Shaping an antibody Fv against a Lactobacillus SLAP domain-containing protein

Let's begin with the surface our antibody covers. The target is a SLAP domain-containing protein from Lactobacillus, and the site is a patch of strands and loops, rich in lysine and arginine, with aromatic rings and a few aspartates among them.

Here is the target: MLDNAKVYRIKGGRFYRIGKNRFVKVGNVEKFTIQINMHATIAGRKNRKVHVSNSNGKHINKYVIAGHNYRFDRKKVIKGEVYYRIANKDQWIKENKLIFK

And here is the starting Fv: VH: QVQLVQSGAEVKKPGASVKVSCKASGYTFTDYGMNWVRQAPGQGLEWIGWISASEGDKKYNEKFKGRVTMTRDTSISTAYMELSRLRSDDTAVYYCATVYNDYDIDIYYWGQGTLVTVSS VL: DIQMTQSPSSLSASVGDRVTITCKASQNISSFLAWFQQKPGKAPKALIYSASKLQSGVPSRFSGSGSGTDFTLTISSLQPEDFATYYCQQDYDAPITFGQGTKLEIK

Predicted starting complex, target first:
Amino acid sequence: MLDNAKVYRIKGGRFYRIGKNRFVKVGNVEKFTIQINMHATIAGRKNRKVHVSNSNGKHINKYVIAGHNYRFDRKKVIKGEVYYRIANKDQWIKENKLIFK
Amino acid sequence: QVQLVQSGAEVKKPGASVKVSCKASGYTFTDYGMNWVRQAPGQGLEWIGWISASEGDKKYNEKFKGRVTMTRDTSISTAYMELSRLRSDDTAVYYCATVYNDYDIDIYYWGQGTLVTVSS
Amino acid sequence: DIQMTQSPSSLSASVGDRVTITCKASQNISSFLAWFQQKPGKAPKALIYSASKLQSGVPSRFSGSGSGTDFTLTISSLQPEDFATYYCQQDYDAPITFGQGTKLEIK
């Protein structure tokens, strides 16, 4: 869900900004929350603990391990950042913490 | 301490519906999803589906397509599985299960099981 | 759907024996495999997750190995409390699927 998002008017449409020169129509925000089945390795030094986030993008006191593989079953945008949900958990990791094959 | 407590055994006739509850305690309910798994007498384990506690989205095993509904009530930390148009081969023990994590260690917790008997 | 095939379907063994149970996936599931133990009338109990990681509180005589399609659960020295049915389970892709089970009986 986009939070604090500024609405931009482009060629008569209304848009949220989601990155540099990247925009999404206000009516299409829900389409950034999608079901997936993807596998990825947690980035960073091997065995380093990496915080997970709740569904609002806030860190919780739980971890995943760099160098380990996890399955992800959903992705969404929270305050302009892409998050992936760990399958079988309601816990989320930012895209920049993930290495996809 | 993580605990999953399920509703009691049910006896149903063919064509009826059953709704099994699973009350969670000892963890933040909305940080984890809930699986439902069943086991017919003398048989193996069969996954029914999964529901997100926080977002409410679901994934069902296609075998149960159109007959299963999973819901949850976050105010009482409870997940539900409803199976409709029951048949005798739906007789089974139904389990809820979650994959909890203690920091970085995954821990599987299962409910005690709910026997659903479907007989005429 | 990913099919999980266990071998053997049943076996008899004596206390102190080394026991090996195998699980084969119909496609590569990397290391997304867990092993469960189940005794009659009780819910399954996790032994191994991520193919080789020992669950908290599980005795070290249990070990798991494998990656890809072929996986093994080993009990290095069988104890009386180990007589149960064992299941492998993949979580690589939905639907989550289990092996048919291996019943381990006392000889």
């Amino acid at each position: 869900m986009l939070d604090n998002a500024k609405v931009y008017r482009i060629k008569g449409g209304r848009f949220y900004r989601i990155g540099k020169n990247r925009f999404v129509k206000v009516g299409n925000v829900e389409k950034f929350t999608i079901q997936i089945n993807m596998h990825a390795t947690i980035a960073g030094r091997k065995n380093r603990k990496v915080h997970v986030s709740n569904s609002n993008g806030k860190h919780i006191n739980k971890y995943v391990i760099a160098g380990h593989n996890y399955r992800f079953d959903r992705k969404k945008v929270i305050k302009g950042e892409v998050y992936y949900r760990i399958a079988n958990k309601d816990q989320w990791i930012k895209e920049n913490k993930l290495i996809f094959k | 301490q993580v605990q999953l407590v399920q509703s009691g055994a049910e006896v149903k006739k063919p064509g009826a519906s059953v709704k099994v509850s699973c009350k969670a305690s000892g963890y933040t309910f909305t940080d984890y999803g809930m699986n439902w798994v069943r086991q017919a007498p003398g048989q193996g384990l069969e996954w029914i589906g999964w529901i997100s506690a926080s977002e409410g989205d679901k994934k069902y095993n296609e075998k149960f397509k159109g007959r299963v509904t999973m819901t949850r009530d976050t105010s009482i930390s409870t997940a539900y599985m409803e199976l409709s148009r029951l048949r005798s081969d739906d007789t089974a023990v139904y389990y809820c299960a979650t994959v909890y994590n203690d920091y970085d260690i995954d821990i599987y917790y299962w409910g005690q099981g709910t026997l659903v008997t479907v007989s005429s | 759907d990913i099919q999980m095939t266990q071998s053997p379907s049943s076996l008899s063994a004596s206390v102190g024996d080394r026991v090996t149970i195998t699980c084969k996936a119909s496609q590569n599931i990397s290391s997304f495999l867990a092993w469960f133990q189940q005794k009659p009338g009780k819910a399954p109990k996790a032994l191994i997750y991520s193919a080789s990681k020992l669950q908290s509180g599980v005795p070290s005589r249990f070990s798991g190995s494998g990656s890809g399609t072929d996986f093994t659960l080993t009990i290095s020295s069988l104890q009386p409390e180990d007589f149960a049915t064992y299941y492998c389970q993949q979580d690589y892709d939905a639907p989550i699927t289990f092996g048919q089970g291996t019943k381990l009986e006392i000889k």

Numbering runs sequentially along each chain, without an antibody scheme. Binder residues carry a VH or VL label, and unlabelled residues belong to the target. Every complex here is a computed model, and every outcome a prediction rather than a measurement.

At the outset, CDR-H2 faces the target's Arg74, Lys76, Arg85 and Asp90. CDR-H3 lies along Asn61 to Ile65 and reaches Lys89, while VL covers His39 and Arg71. We compare each new design with the working design, meaning the best so far.

We start with VH E55F and VH D57W in CDR-H2, and the predicted effect on binding is strongly unfavorable. VH Glu55 normally forms salt bridges with Arg74 and Lys76, and VH Asp57 with Arg74 and Arg85. The variant has no reliable pose, plausibly because neutral rings cannot replace that charge pairing. We keep the starting design.

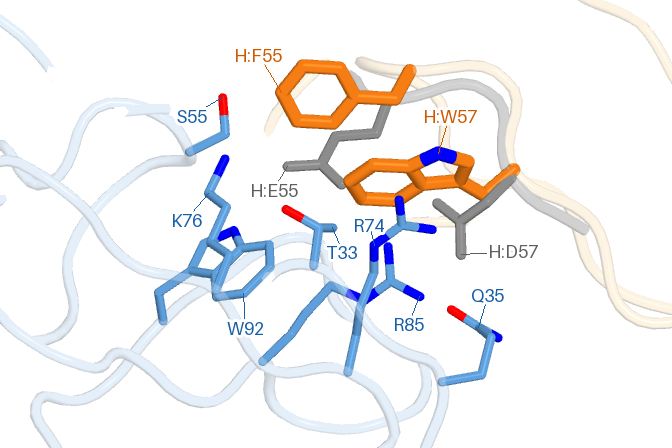
VH E55F and VH D57W are laid onto the earlier pose near Arg74, Lys76, Arg85 and Trp92, with old side chains gray, new ones orange and target residues blue. In every panel, a dashed line is a polar contact in that particular model; only those that persist from model to model count as bonds in the text.

Next come VH G56D and VL Y92F, which are computed to fall far behind the working design. VH Gly56 has no steady target contact, while VL Tyr92 in CDR-L3 rests against His39 and hydrogen-bonds to it through its backbone. The new complex is too uncertain to read. CDR-H2 may need glycine's flexibility, but we cannot separate the mutations, and we keep neither.

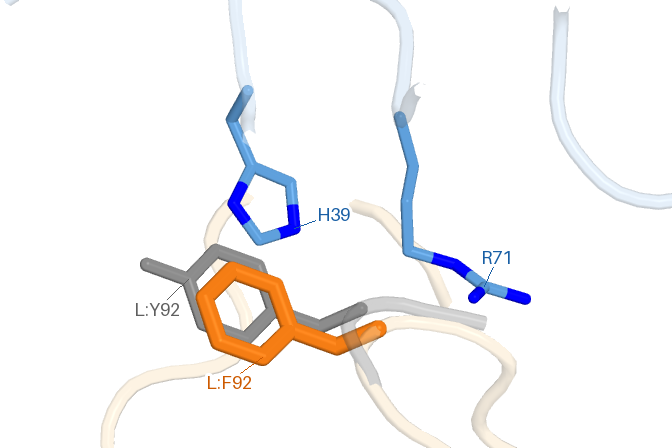
VL Y92F is shown with target His39 and Arg71.

Checked computationally, VH E55Y with VL D91E looks like a major downgrade. Tyrosine removes the charge facing Arg74 and Lys76, and glutamate lengthens a CDR-L3 residue whose backbone bonds to Arg71. With no dependable pose, the lost charge is only a suspect. We set both aside.

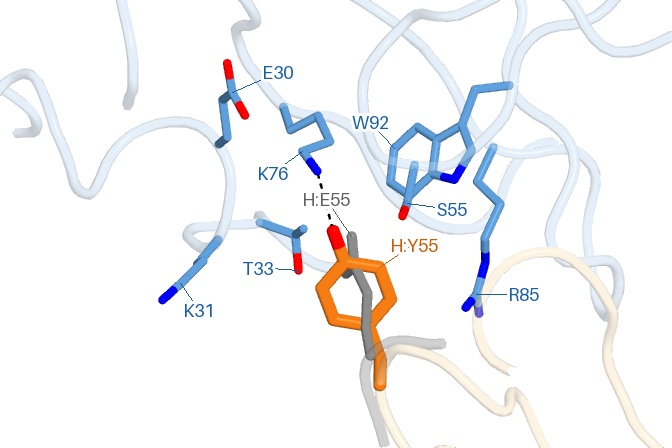
VH E55Y appears among target Ser55, Lys76, Arg85 and Trp92.

With VH W50Q and VL D93S, predicted engagement stays about steady. In CDR-H2, VH Trp50's packing against Arg85 and Asn88 gives way to a glutamine hydrogen bond with Asn88. In CDR-L3, the serine only grazes Asn37, where aspartate made a hydrogen bond. CDR-H1 gains contact with Asn88 and Lys89, but CDR-H2 loses bonds to Asp90 and Lys76. These changes may cancel, and the working design stands.

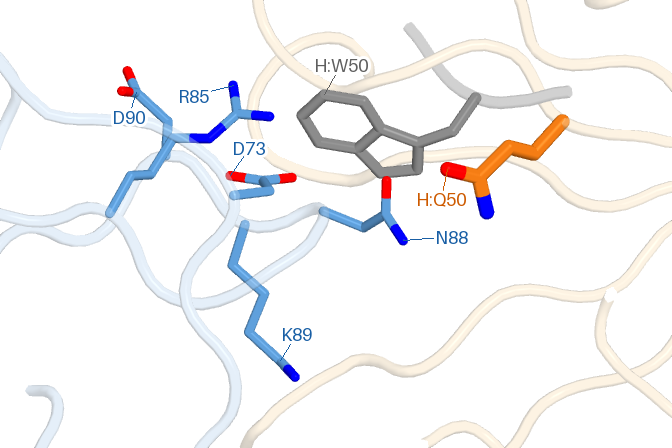
VH W50Q is drawn beside target Arg85, Asn88, Lys89 and Asp90.

What VH N101Q and VH Y103M do to modelled binding is weaken it. Both sit in CDR-H3. VH Asn101 leans on Lys62 and Lys89 and hydrogen-bonds to Gln91, whereas glutamine bonds to Lys62 and the Tyr63 backbone. Methionine retains VH Tyr103's contact with Tyr63 but lets go of Asn61. The new bonds apparently don't repay the losses, so we drop the pair.

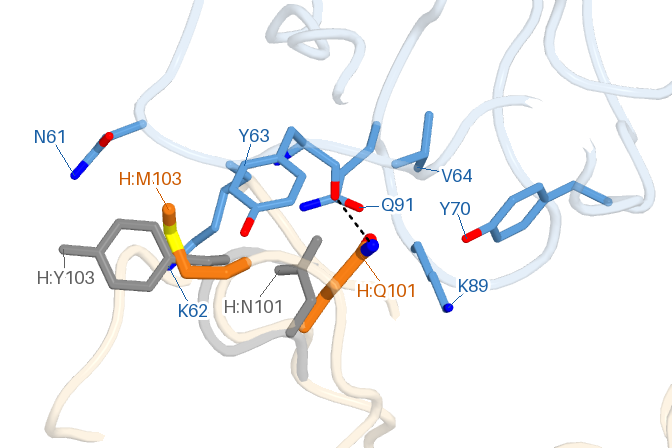
VH N101Q and VH Y103M are shown near target Asn61, Lys62, Tyr63, Lys89 and Gln91.

At the same positions, VH N101S and VH Y103W are expected to make the Fv bind much as before. Serine touches and hydrogen-bonds to Lys62, giving up Lys89 and Gln91. Tryptophan spreads across His51, Asn61, Lys62 and Tyr63, with backbone bonds to Asn61 and Tyr63. So broader contact need not mean a better prediction, and the working design is unchanged.

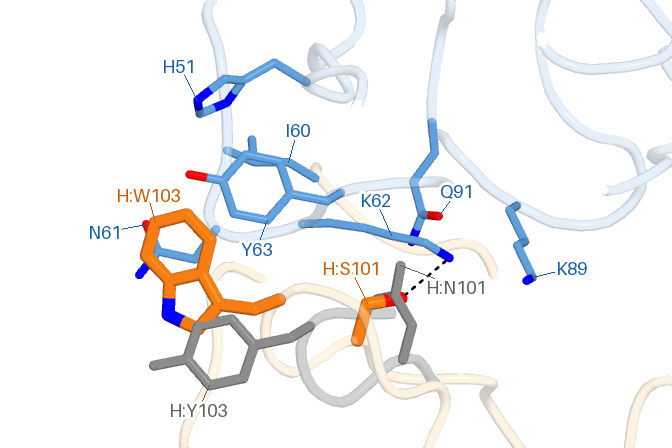
VH Y103W and VH N101S appear with target His51, Asn61, Lys62 and Tyr63.

For VH S52G with VL F32T, the computed verdict is strongly unfavorable. Glycine lacks the hydroxyl that VH Ser52 offers Asp90. Threonine lacks the ring that VL Phe32, in CDR-L1, sets against His39, Asn69, Tyr70 and Arg71. Either loss could matter, but no trustworthy pose emerges, and both mutations are discarded.

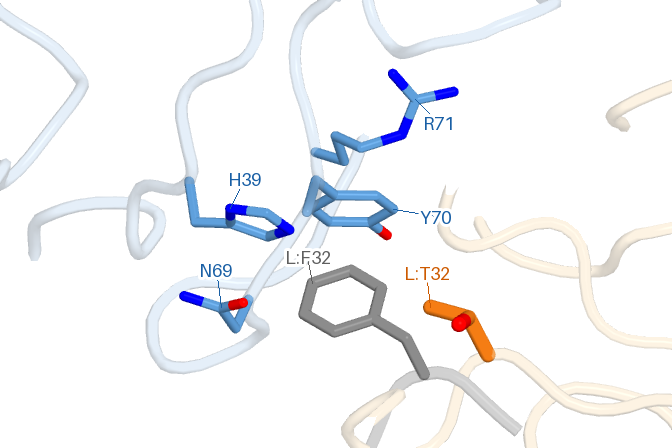
VL F32T is shown against target His39, Asn69, Tyr70 and Arg71.

The design carrying VH E55D and VH D104W underperforms the working design in the prediction. Tryptophan extends a CDR-H3 contact with Ile65 to include Lys49 and Tyr63. VH Asp55, however, loses steady contact with Arg74, Lys76 and Trp92, and VH Lys59 ends up near the like-charged Arg74. Aspartate is one methylene shorter than glutamate, so reach may matter as well as charge. We keep neither.

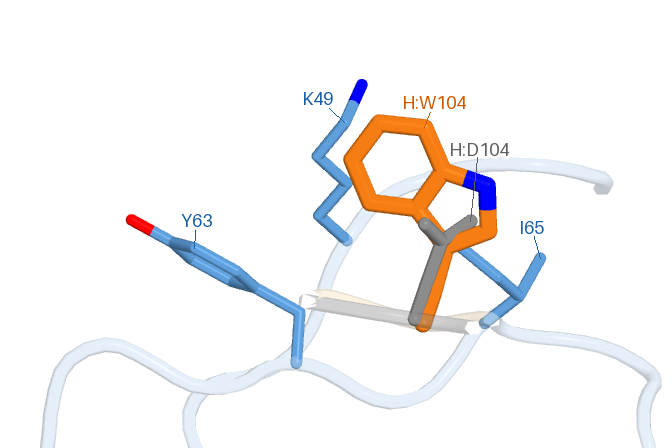
VH D104W is drawn with target Lys49, Tyr63 and Ile65.

Once modelled, VH G33Q with VH N101E looks like a large step down. VH Gly33 in CDR-H1 just brushes Asn88, Lys89 and Asp90, so a side chain there may crowd that loop. Glutamate might seem suited to VH Asn101's neighbours, Lys62 and Lys89, but the pose is too uncertain to show any pairing. The working design stays.

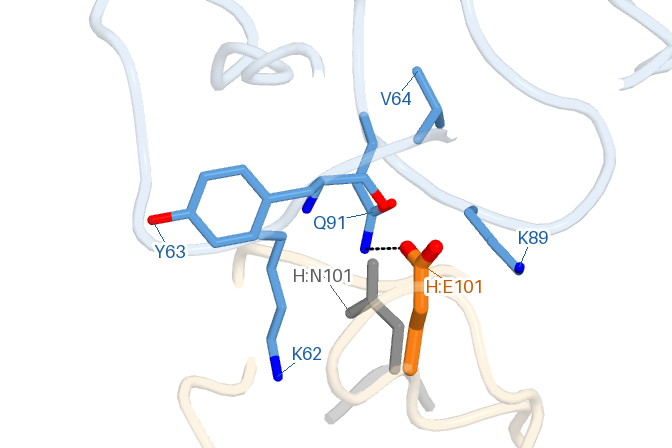
VH N101E appears near target Lys62, Tyr63, Lys89 and Gln91.

With VH Y32Q and VH Y103H, predicted engagement intensifies. VH position 32, in CDR-H1, only skims the target before and after. Histidine gives up Asn61 but stays against Tyr63 and adds a backbone-to-backbone hydrogen bond there. Elsewhere, VH Trp50 reaches Asp90, and VH Lys59 pairs with Asp73 while nearing the like-charged Arg85. VH Asn101 loses its side-chain bond to Gln91. The benefit may come from the interface settling differently, and this becomes our working design.

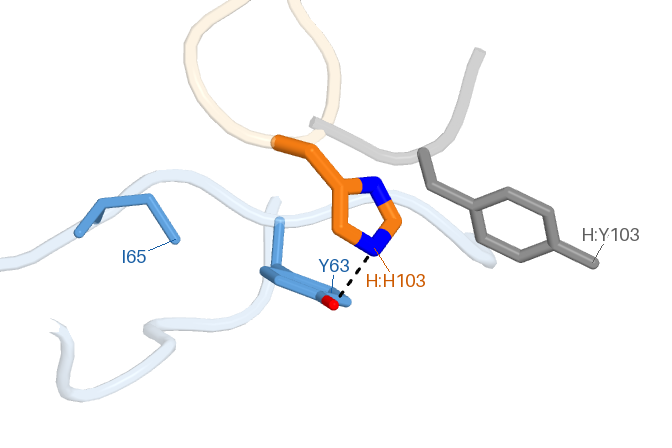
VH Y103H is shown by target Tyr63 and Ile65, with the old binder laid onto the new pose.

What VH W50E and VL D91S do to predicted binding is weaken it sharply. VH Trp50 now lies across Arg85, Asn88, Lys89 and Asp90. Glutamate trades that for salt bridges with Arg74 and Arg85, but sits close to the negative Asp73, and VH Glu55 loses its own bridge to Arg74. VL Ser91 preserves the backbone bond to Arg71 while losing the aspartate's salt bridge. Even on a basic surface, an acid's placement seems to matter. We leave both behind.

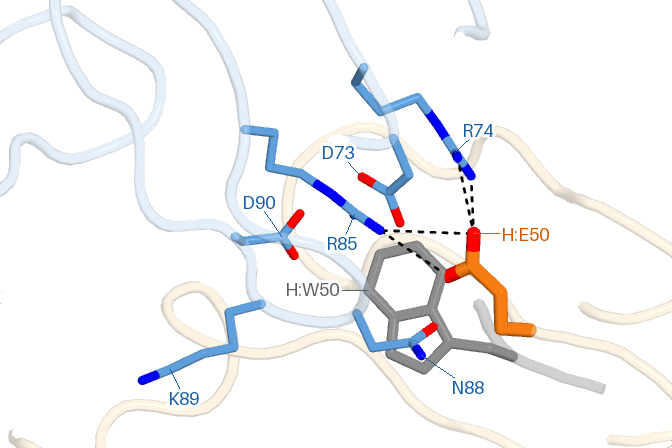
VH W50E is drawn among target Asp73, Arg74, Arg85 and Asn88.

VH S52D and VL A94V are expected to make the Fv bind far worse. VH Ser52 hydrogen-bonds to Asp90, so aspartate there could set one negative charge against another. VL Ala94 in CDR-L3 only just reaches Arg71, and valine adds bulk. Without a credible pose, repulsion remains an inference. Neither mutation goes forward.

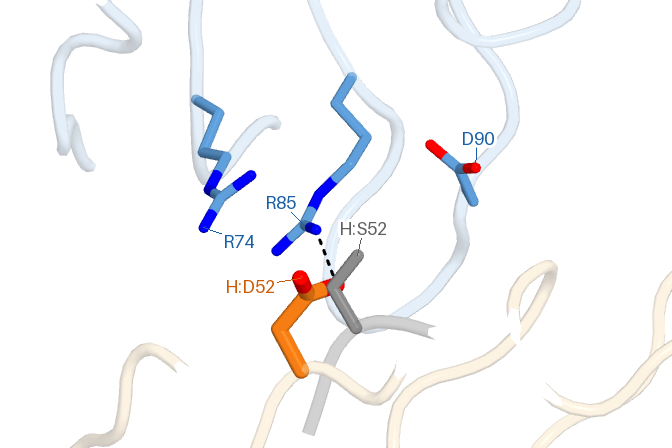
VH S52D is shown with target Arg74, Arg85 and Asp90.

When we evaluate VH A53H with VH N101S, the predicted effect is favorable. Histidine keeps alanine's backbone bond from CDR-H2 to Asp90. In this working design, VH Asn101 hydrogen-bonds to Tyr70. Serine bonds to Lys89 instead, while still touching Tyr70 and holding Gln91 through its backbone. That small hydroxyl may suit the lysine, but the same mutation belonged to a neutral pair earlier, so the contacts don't settle the credit. We carry both forward.

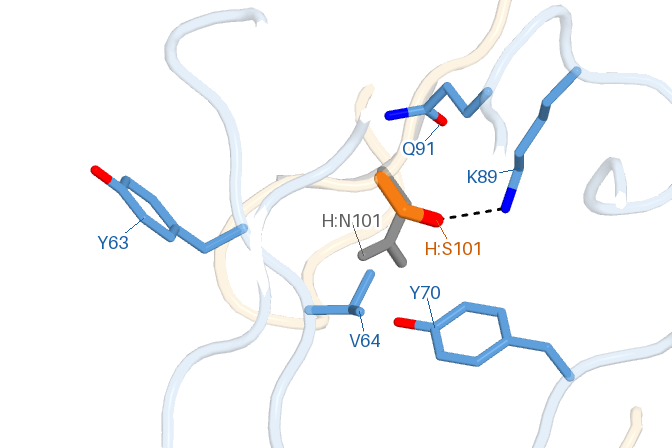
VH N101S appears beside target Tyr70, Lys89 and Gln91.

The design with VH D104G and VL Y92W is computed to outperform the working design. Glycine surrenders the aspartate's hydrogen bonds to His68 and Tyr70 and hardly meets the target. Tryptophan keeps the packing and backbone bond at His39, though not the bond to Arg71. VH Asp31 gains contact with Ile60, while VL Lys53 loses its bond to His68. These contacts don't readily explain the gain, though a freer loop or broader ring might. Both mutations join the working design.

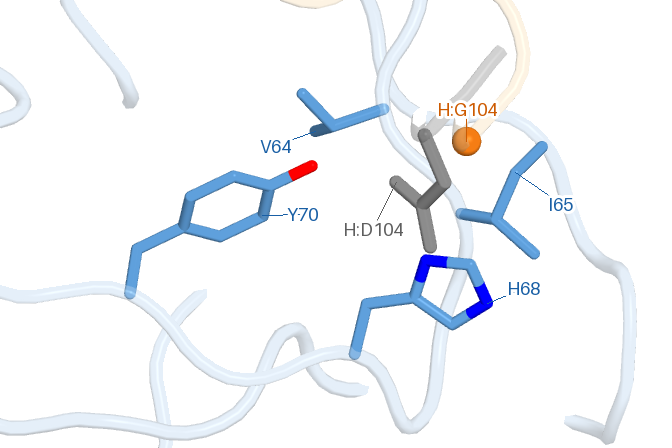
VH D104G is shown near target Val64, Ile65, His68 and Tyr70.

In the model, VH Y100M with VL F32V looks like a downgrade. Methionine in CDR-H3 rests on Lys62, as tyrosine did. Valine, though, has no steady hold on His39, Asn69, Tyr70 or Arg71, and VH His103 loses a contact it had acquired with Lys49. The missing VL ring is the likelier cause, although it isn't tested alone. We keep the working design.

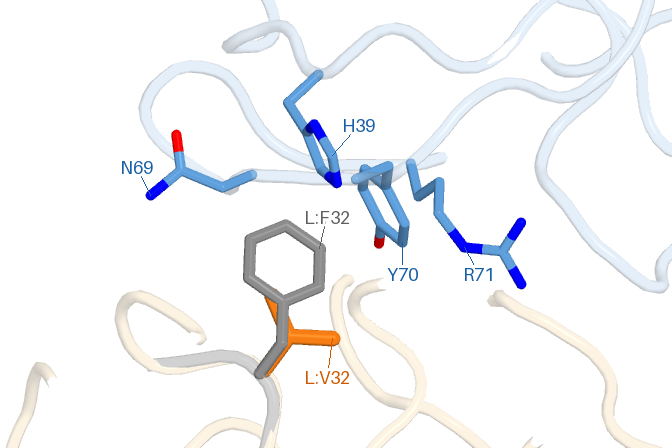
VL F32V is drawn with target His39, Asn69, Tyr70 and Arg71.

With VH D102G and VL W92S, predicted engagement fades. VH Asp102 in CDR-H3 lies against Lys62 and bonds to the Tyr63 backbone, whereas glycine merely brushes them. VL Ser92 retains the backbone bond to His39 but loses the ring packing. VH Lys59 gains a bridge to Asp73, yet VH His103 again leaves Lys49. The smaller residues probably give up too much contact, and we adopt neither.

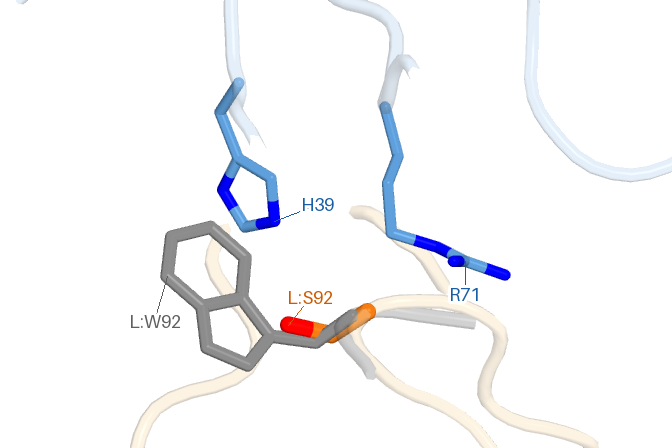
VL W92S appears with target His39 and Arg71.

The best design overall therefore carries VH Y32Q, A53H, N101S, Y103H and D104G, together with VL Y92W. It is predicted to bind far better than the start, and its interface is modelled with confidence.

Here is its sequence: VH: QVQLVQSGAEVKKPGASVKVSCKASGYTFTDQGMNWVRQAPGQGLEWIGWISHSEGDKKYNEKFKGRVTMTRDTSISTAYMELSRLRSDDTAVYYCATVYSDHGIDIYYWGQGTLVTVSS VL: DIQMTQSPSSLSASVGDRVTITCKASQNISSFLAWFQQKPGKAPKALIYSASKLQSGVPSRFSGSGSGTDFTLTISSLQPEDFATYYCQQDWDAPITFGQGTKLEIK

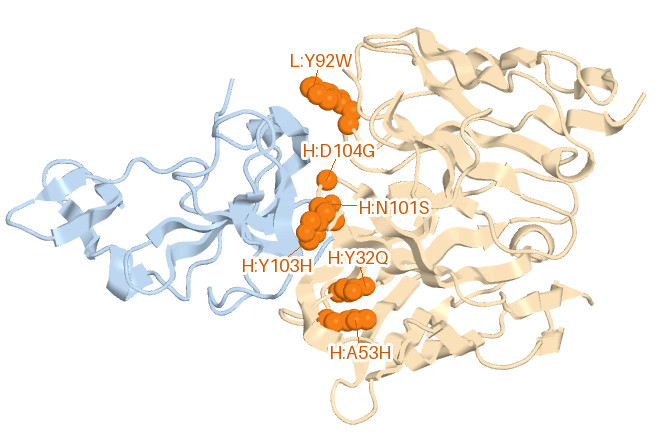
The whole final complex shows the target in pale blue, the binder in pale orange and the side chains that differ from the start as orange spheres.

So what does this target want? Because the mutations come in pairs, preferences at single positions are inferences. The predictions favor acids that reach its basic residues: VH Glu55 and VH Asp57 at the cluster of Arg74, Lys76 and Arg85, and VL Asp91 at Arg71. VH Asp106, never varied, pairs with Lys89. The target's Asp90 is met by neutral donors, including the hydroxyls of VH Ser52 and VH Ser54 and the backbone of VH Gly33.

They also favor aromatic rings at VL 32 and VL 92 around His39, and tryptophan at VH 50, although glutamine there is tolerated in one pairing. In CDR-H3, the favored combination is a small polar serine at VH 101, aspartate at VH 102, histidine against Tyr63 at VH 103 and glycine at VH 104.

The predictions argue against shortening VH Glu55, swapping the CDR-H2 acids for rings, adding acids at VH 50 or VH 52, and shrinking those VL aromatics. More tentatively, they favor leaving VH Gly33 and VH Gly56 without side chains.